# Nanobody variants against a cytochrome c domain

The starting design was a 118-residue nanobody that sat across a mostly loop-built surface of a cytochrome c domain-containing protein from Saprospirales. Nothing was measured: structures and outcomes alike were computed.

Target sequence: MKWKTPILLISLLSLLIWISCRDDPYKQGRILYQNFCASCHMDDGSGLQGVMPPLANADYVAENQDRLACIIRYGMEGPVVVNDTTYNQQMAGIPQLTDFEVTNIINYINHSWGNDYGYMPYADVKAALEECKP

Starting nanobody: EVQLVESGGGLVQPGGSLTLSCAASGSNVIFDIMAWYRQAPGKKRELVAGITSDLTPGYMDSVKGRFTISRDNAKNSVYLQMNSLRAEDTAVYYCAALQFAPEPIIYWGQGTLVTVSS

Structure prediction before any mutation:
Amino acid sequence: MKWKTPILLISLLSLLIWISCRDDPYKQGRILYQNFCASCHMDDGSGLQGVMPPLANADYVAENQDRLACIIRYGMEGPVVVNDTTYNQQMAGIPQLTDFEVTNIINYINHSWGNDYGYMPYADVKAALEECKP
Amino acid sequence: EVQLVESGGGLVQPGGSLTLSCAASGSNVIFDIMAWYRQAPGKKRELVAGITSDLTPGYMDSVKGRFTISRDNAKNSVYLQMNSLRAEDTAVYYCAALQFAPEPIIYWGQGTLVTVSS
Repeated sequence: MKWKTPILLISLLSLLIWISCRDDPYKQGRILYQNFCASCHMDDGSGLQGVMPPLANADYVAENQDRLACIIRYGMEGPVVVNDTTYNQQMAGIPQLTDFEVTNIINYINHSWGNDYGYMPYADVKAALEECKP
Repeated sequence: EVQLVESGGGLVQPGGSLTLSCAASGSNVIFDIMAWYRQAPGKKRELVAGITSDLTPGYMDSVKGRFTISRDNAKNSVYLQMNSLRAEDTAVYYCAALQFAPEPIIYWGQGTLVTVSS
């Protein structure tokens, strides 16, 4: 008789626990992006050439990391050049987003669709948002 | 109250053509973007084409060269000419009007069904 059955059960439970503990560190940012951004910039960040600028593999995003928080909160107006295409439409801000929500959106964008622009700390976002008052 | 009413959907054979129309009522606003989205059964709604208030059009790759978006600001209307239709174009097509100021709002139409089938 034996304890072989309990060892197998413990091993199976440990595997199930290990599988269940995996999470997506950018899940909160993805949900916010889908709710507030994806209708225009698309789920894959591709936008619509000539109408809505891309966020995926976008030179403007890579080169203007320090402006992203203010752009998300207060919007921006054109013209802006992204990947050699000029966009003249204004982007509306989303002033109801909290500093934490803005931070989560930025880090999702920075680590999605092949982007790799580094981690944006909350403290940097908070400081930036205090300086870009309308 | 802004209302968007689509028309022009229907059944068409592969290689055929349809023209979708959408008229906005309840406001004299010239929207920043008017666009067409579509939703195939079991899929999420996807953008097809958009056009700015200064008449700059944009298209998703899947429809470039086959679809043409146009807009009449005086009539608050947007149109989608669909040529060389394929079975994968079968979907409910939704008109959208995007207003960015004073705050971002997207108005949606009720949808019009396009079926491409032999």

Numbering runs sequentially along each chain, without an antibody scheme. The binder's I33 (CDR1) rested on target V51 and M52, and its T52 (CDR2) on target V51 and Q89. In CDR3, F100 lay against target Q90 and A92, and P104 also met A92. From the framework, L47 covered target M42 and L48, M60 met target L48, Y37 hydrogen-bonded to the backbone of target S39, and K44 formed a salt bridge with target D43. Each design was built on the best so far, the incumbent, and compared with it.

## G58H

The G58H variant, set against the starting design, was predicted to be a far weaker binder. This CDR2 glycine had grazed target L48, Q49 and V51, and with histidine the nanobody could not be placed reliably. There was probably no room for a ring so close to the target loop. The starting design remained the incumbent.

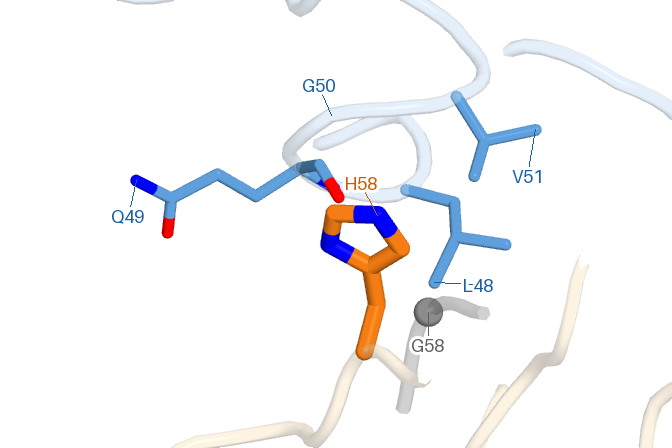
G58H beside target L48, Q49, G50 and V51, with the old residue gray, the new side chain orange and the target blue. These views use one predicted model apiece and draw its polar contacts as dashes; the description keeps to bonds found in a majority of the models.

## Q99L/F100L

For Q99L/F100L, the computed binding outlook was positive. Neither residue at CDR3 position 99 made lasting contact with the target. Leucine at 100 kept the packing on target Q90 and exchanged the phenylalanine's packing on A92 for a main-chain hydrogen bond, while binder M60 lost its contact with target L48. The smaller side chain may have let the backbones approach, though neither mutation was tested alone. Both were carried forward.

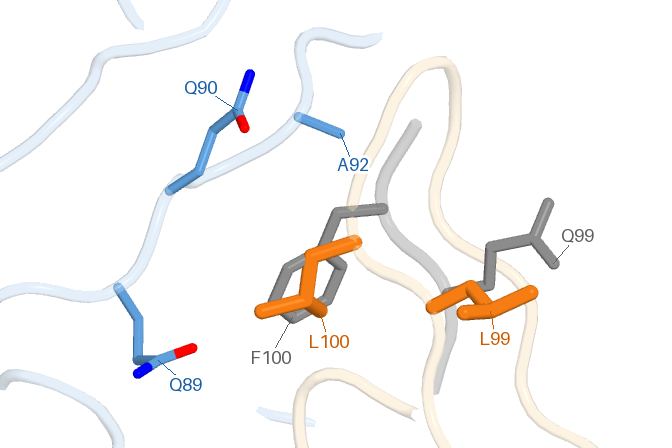
Q99L and F100L with target Q89, Q90 and A92.

## P57A

The P57A variant was predicted to associate about as readily as the incumbent. Proline and alanine both only brushed target Q49 and V51, suggesting that the ring contributed little at this CDR2 position. The mutation was not kept.

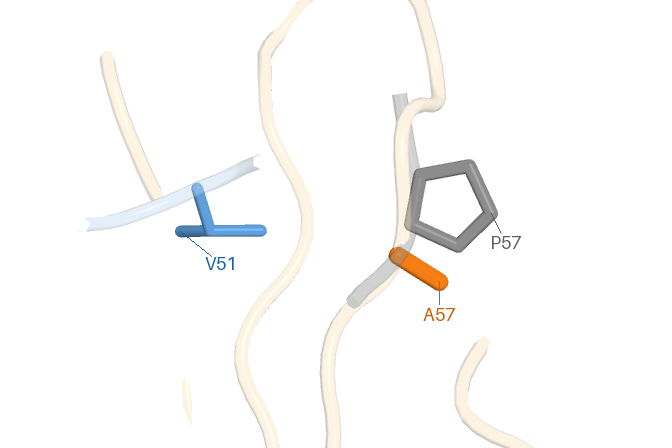
P57A next to target V51.

## I33H

The modelled affinity with I33H trailed far behind the incumbent's. Isoleucine had packed against target V51 and M52, whereas histidine gave no trustworthy complex. A flat, polar ring was probably a poor match for those two hydrophobic side chains, and I33 stayed.

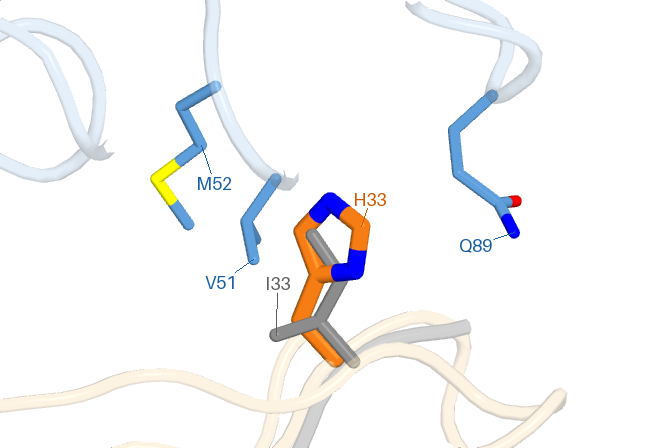
I33H with target V51, M52 and Q89.

## G50Y/P102D

Carrying G50Y/P102D, the nanobody was expected to bind far worse than the incumbent. Binder G50 had lightly touched target L48 and V51, and binder P102 had skimmed target A92 and G93. The variant had no well-defined binding mode and was dropped. Tyrosine may have crowded the target loop, but the new charge in CDR3 could also have contributed.

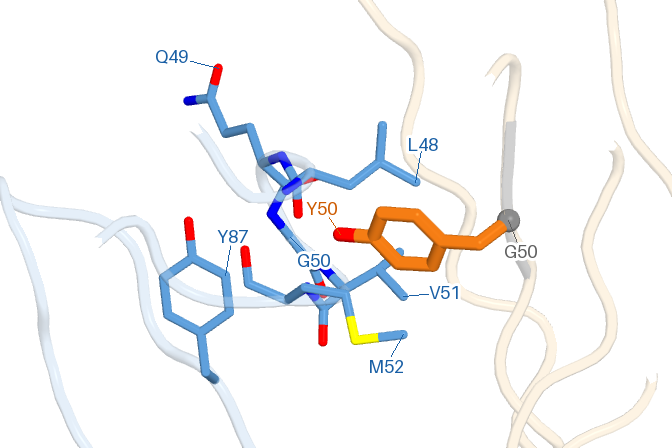
Binder G50Y, laid onto the earlier pose, with target L48 through M52 and Y87.

## I33M

Set against the incumbent, I33M was a weaker predicted binder. Methionine still rested on target V51 and M52, and target Q89 even gained a backbone-mediated hydrogen bond with binder D32 and packing from binder L100. The contacts therefore did not explain the loss. Perhaps the stiffer, branched isoleucine fitted the patch better; it was retained.

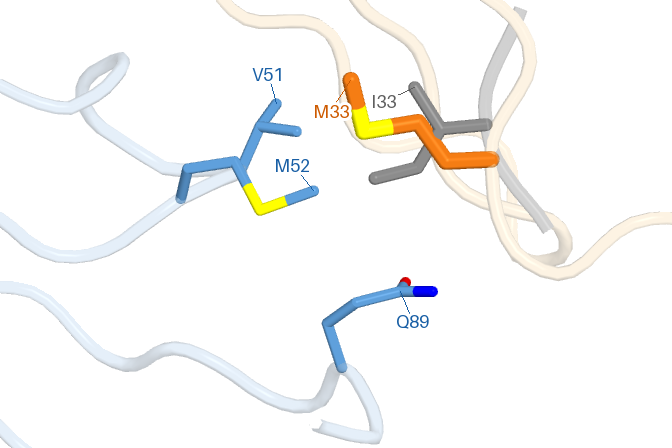
I33M with target V51, M52 and Q89.

## G58L/Y59F/A101V

The predicted binding outlook for G58L/Y59F/A101V was strongly negative. In the incumbent, G58 had skirted target L48, Q49 and V51, Y59 had grazed target L48, and A101 had leaned on target Q90. The variant could not be positioned with confidence and was set aside. Given G58H, bulk at binder position 58 was the likeliest cause, although the other mutations were not cleared.

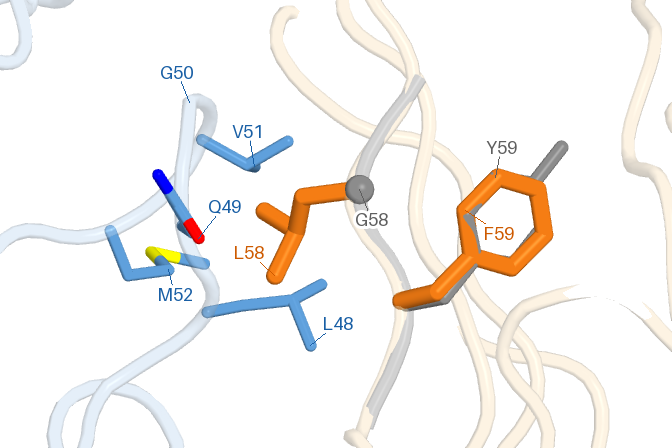
G58L and Y59F, laid onto the earlier pose, with target L48 through M52.

## L55G/A101S/P102G

The L55G/A101S/P102G variant was predicted to associate more readily than the incumbent. Binder position 55 had no persistent target contact before or after. Serine at 101 touched target Q90 more lightly than alanine had, and glycine at 102 skimmed target A92 and G93 much as proline had. These contacts offered no explanation, though removing the proline may have let CDR3 relax. All three mutations joined Q99L/F100L in the new incumbent.

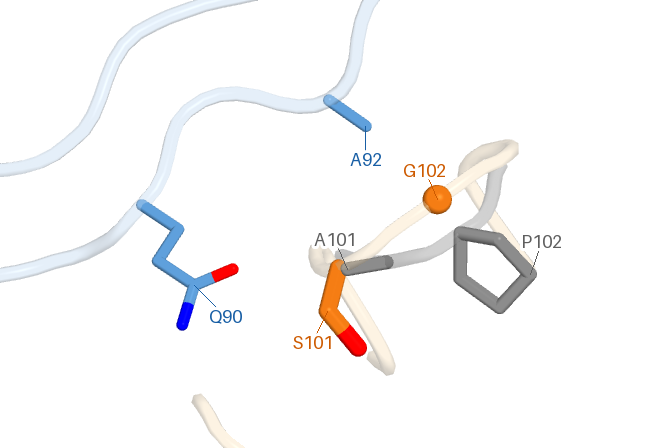
A101S and P102G with target Q90 and A92.

## P104D

With P104D, the computed affinity fell short of the incumbent's. Proline had packed on target A92, but aspartate hardly reached it, and binder L47 lost a contact it had by then with target M52. A carboxylate is costly to strip of water and probably gained nothing beside an alanine methyl group. The mutation was dropped.

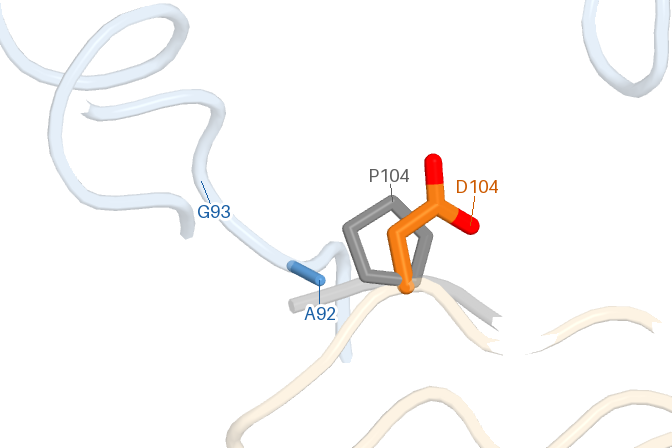
P104D with target A92 and G93.

## G50I/L100Q

Carrying G50I/L100Q, the nanobody was predicted to bind much worse than the incumbent. Binder G50 had just reached target L48 and V51, and binder L100 had made the main-chain hydrogen bond to target A92. No dependable pose emerged, and neither mutation was kept. Crowding at binder position 50 would fit both this result and G50Y/P102D, but the polar glutamine could have shared the blame.

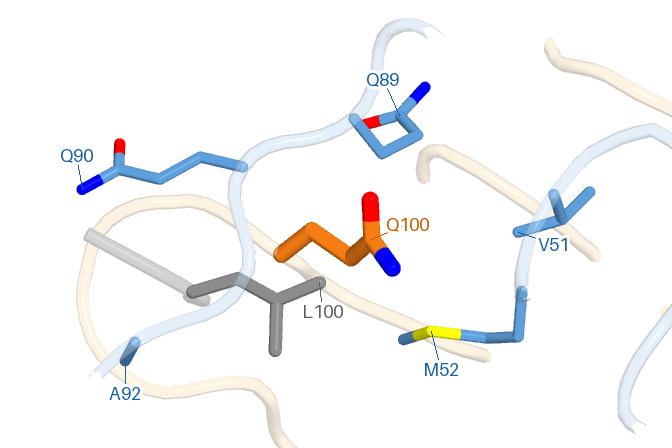
L100Q with target V51, M52, Q89, Q90 and A92.

## D32N/S53D/L100H

The D32N/S53D/L100H variant was modelled as a weaker binder than the incumbent. Binder positions 32 and 53 stayed at the margin, near target Q89. Where leucine had bonded to the backbone of target A92, histidine bonded to that of Q90 and packed along Q90, M91 and A92.

Binder M60, L98 and P104 gained contacts with target L48, C40 and I94, respectively, while binder I33 lost target Q89 and binder L47 lost target M52. The added packing may not have repaid the lost contacts, but no single mutation could be blamed. The incumbent stood.

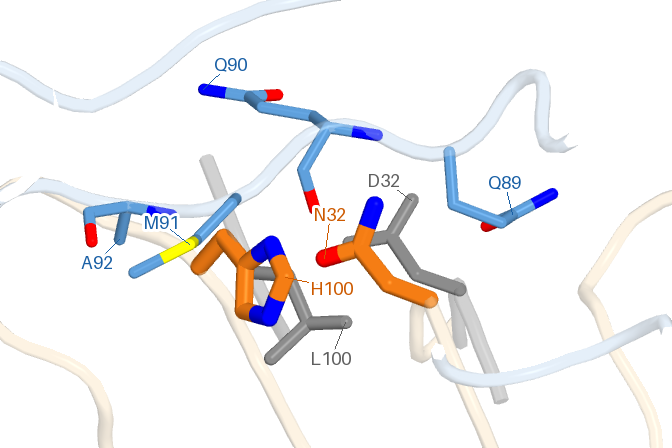
L100H and D32N with target Q89, Q90, M91 and A92.

## I33W/T52Q/G102L

For I33W/T52Q/G102L, the computed binding outlook was very poor. Binder I33 and T52 had both pressed on target V51 and Q89, with I33 also on M52, while binder G102 had brushed target A92 and G93. All three residues grew, and the nanobody could no longer be placed convincingly. Overfilling around target V51 was plausible, given how poorly I33 had tolerated replacement. None was kept.

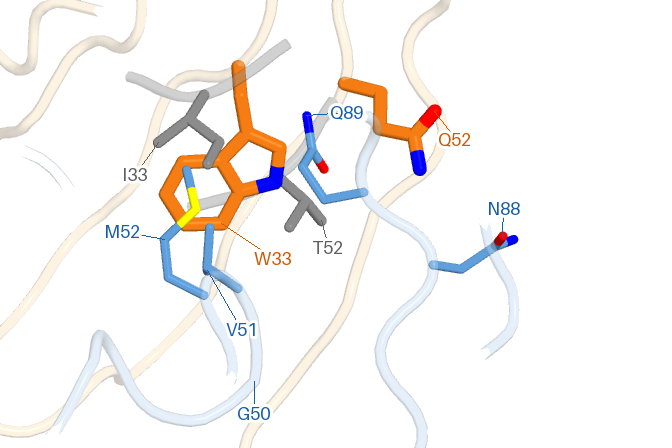
I33W and T52Q with target G50, V51, M52, N88 and Q89.

## P57L/G58P/L98G

The P57L/G58P/L98G variant was expected to associate far less readily than the incumbent. The original contacts were all light: binder P57 and G58 near target Q49 and V51, and binder L98 near target C40 and M52. The variant had no reliable pose and was discarded. Losing G58 was again the natural suspect, since proline adds bulk and restricts the backbone, though its effect was not isolated.

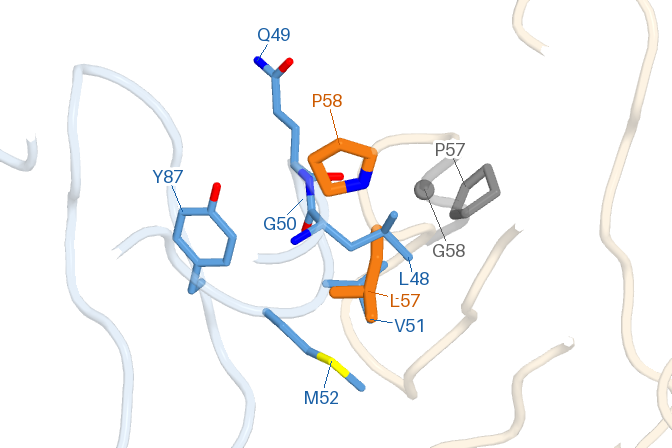
P57L and G58P, laid onto the earlier pose, with target L48 through M52 and Y87.

## E103L

The predicted affinity with E103L roughly equalled the incumbent's. Glutamate had only grazed target A92, G93 and P95, whereas leucine settled against P95. That hydrophobic contact apparently brought little net benefit, and E103 stayed.

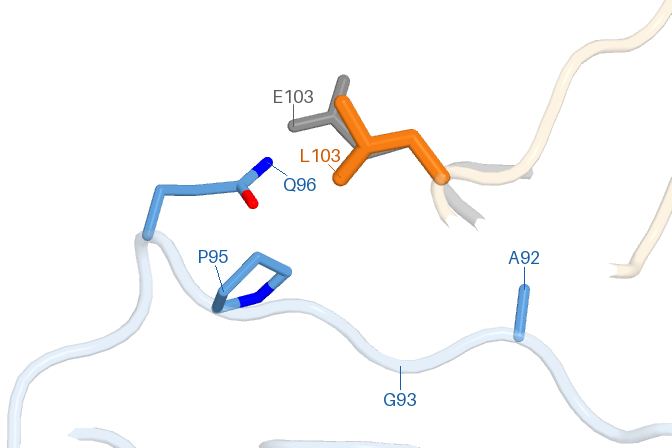
E103L with target A92, G93, P95 and Q96.

## P104L

Carrying P104L, the nanobody was predicted to bind far better than the incumbent. Leucine kept the packing on target A92 and added a main-chain hydrogen bond with G93. Binder L100 also gained packing on target Q90 and A92, as did binder Y37 on target S39.

Proline has no amide hydrogen to donate, so replacing it may have allowed the new bond. Aspartate has that hydrogen too and fared worse, however, which suggested that a hydrophobic side chain was also needed to seat the loop. P104L was kept.

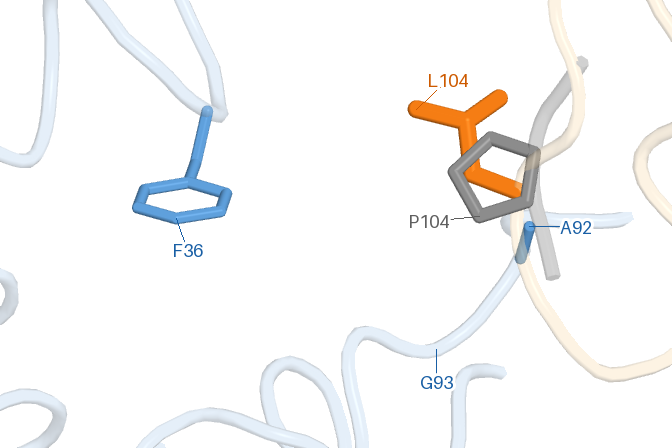
P104L with target F36, A92 and G93.

## What this target wants

The best design overall carried L55G/Q99L/F100L/A101S/P102G/P104L. It had a confidently modelled interface and was predicted to bind far better than the start.

Final sequence: EVQLVESGGGLVQPGGSLTLSCAASGSNVIFDIMAWYRQAPGKKRELVAGITSDGTPGYMDSVKGRFTISRDNAKNSVYLQMNSLRAEDTAVYYCAALLLSGELIIYWGQGTLVTVSS

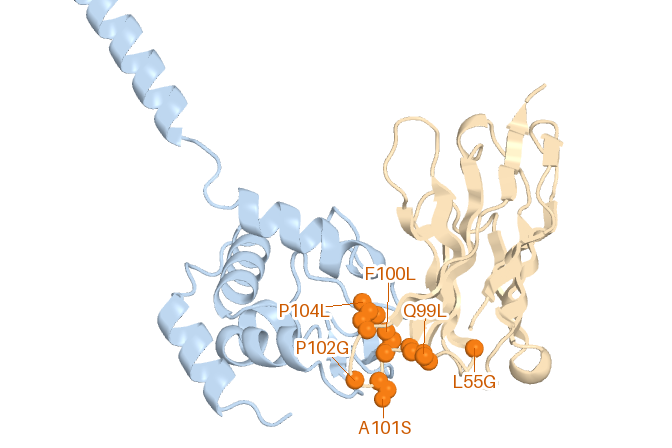
The whole final complex, with the target pale blue, the binder pale orange and the side chains that differ from the start as orange spheres.

The predictions favored a binder that engaged two target loops in different ways. Against target L48 through M52, they favored a snug, largely hydrophobic fit from binder I33, L47 and T52, with binder T56 resting on target G50. Nearby, binder Y37 held the helical target residue S39.

Along target Q90 through P95, they favored backbone pairing supported by aliphatic side chains. Binder L100 and L104 both packed on target A92, while main-chain hydrogen bonds joined binder L100 to target A92, and binder G102 and L104 to target G93. Alanine at binder position 57 and leucine at 103 were tolerated without gain.

The predictions argued against replacing binder I33, even with methionine, against adding bulk at G58, and against aspartate at 104. Bulk at binder G50 and polar residues at 100 also looked unfavorable, though that evidence came only from combined mutations.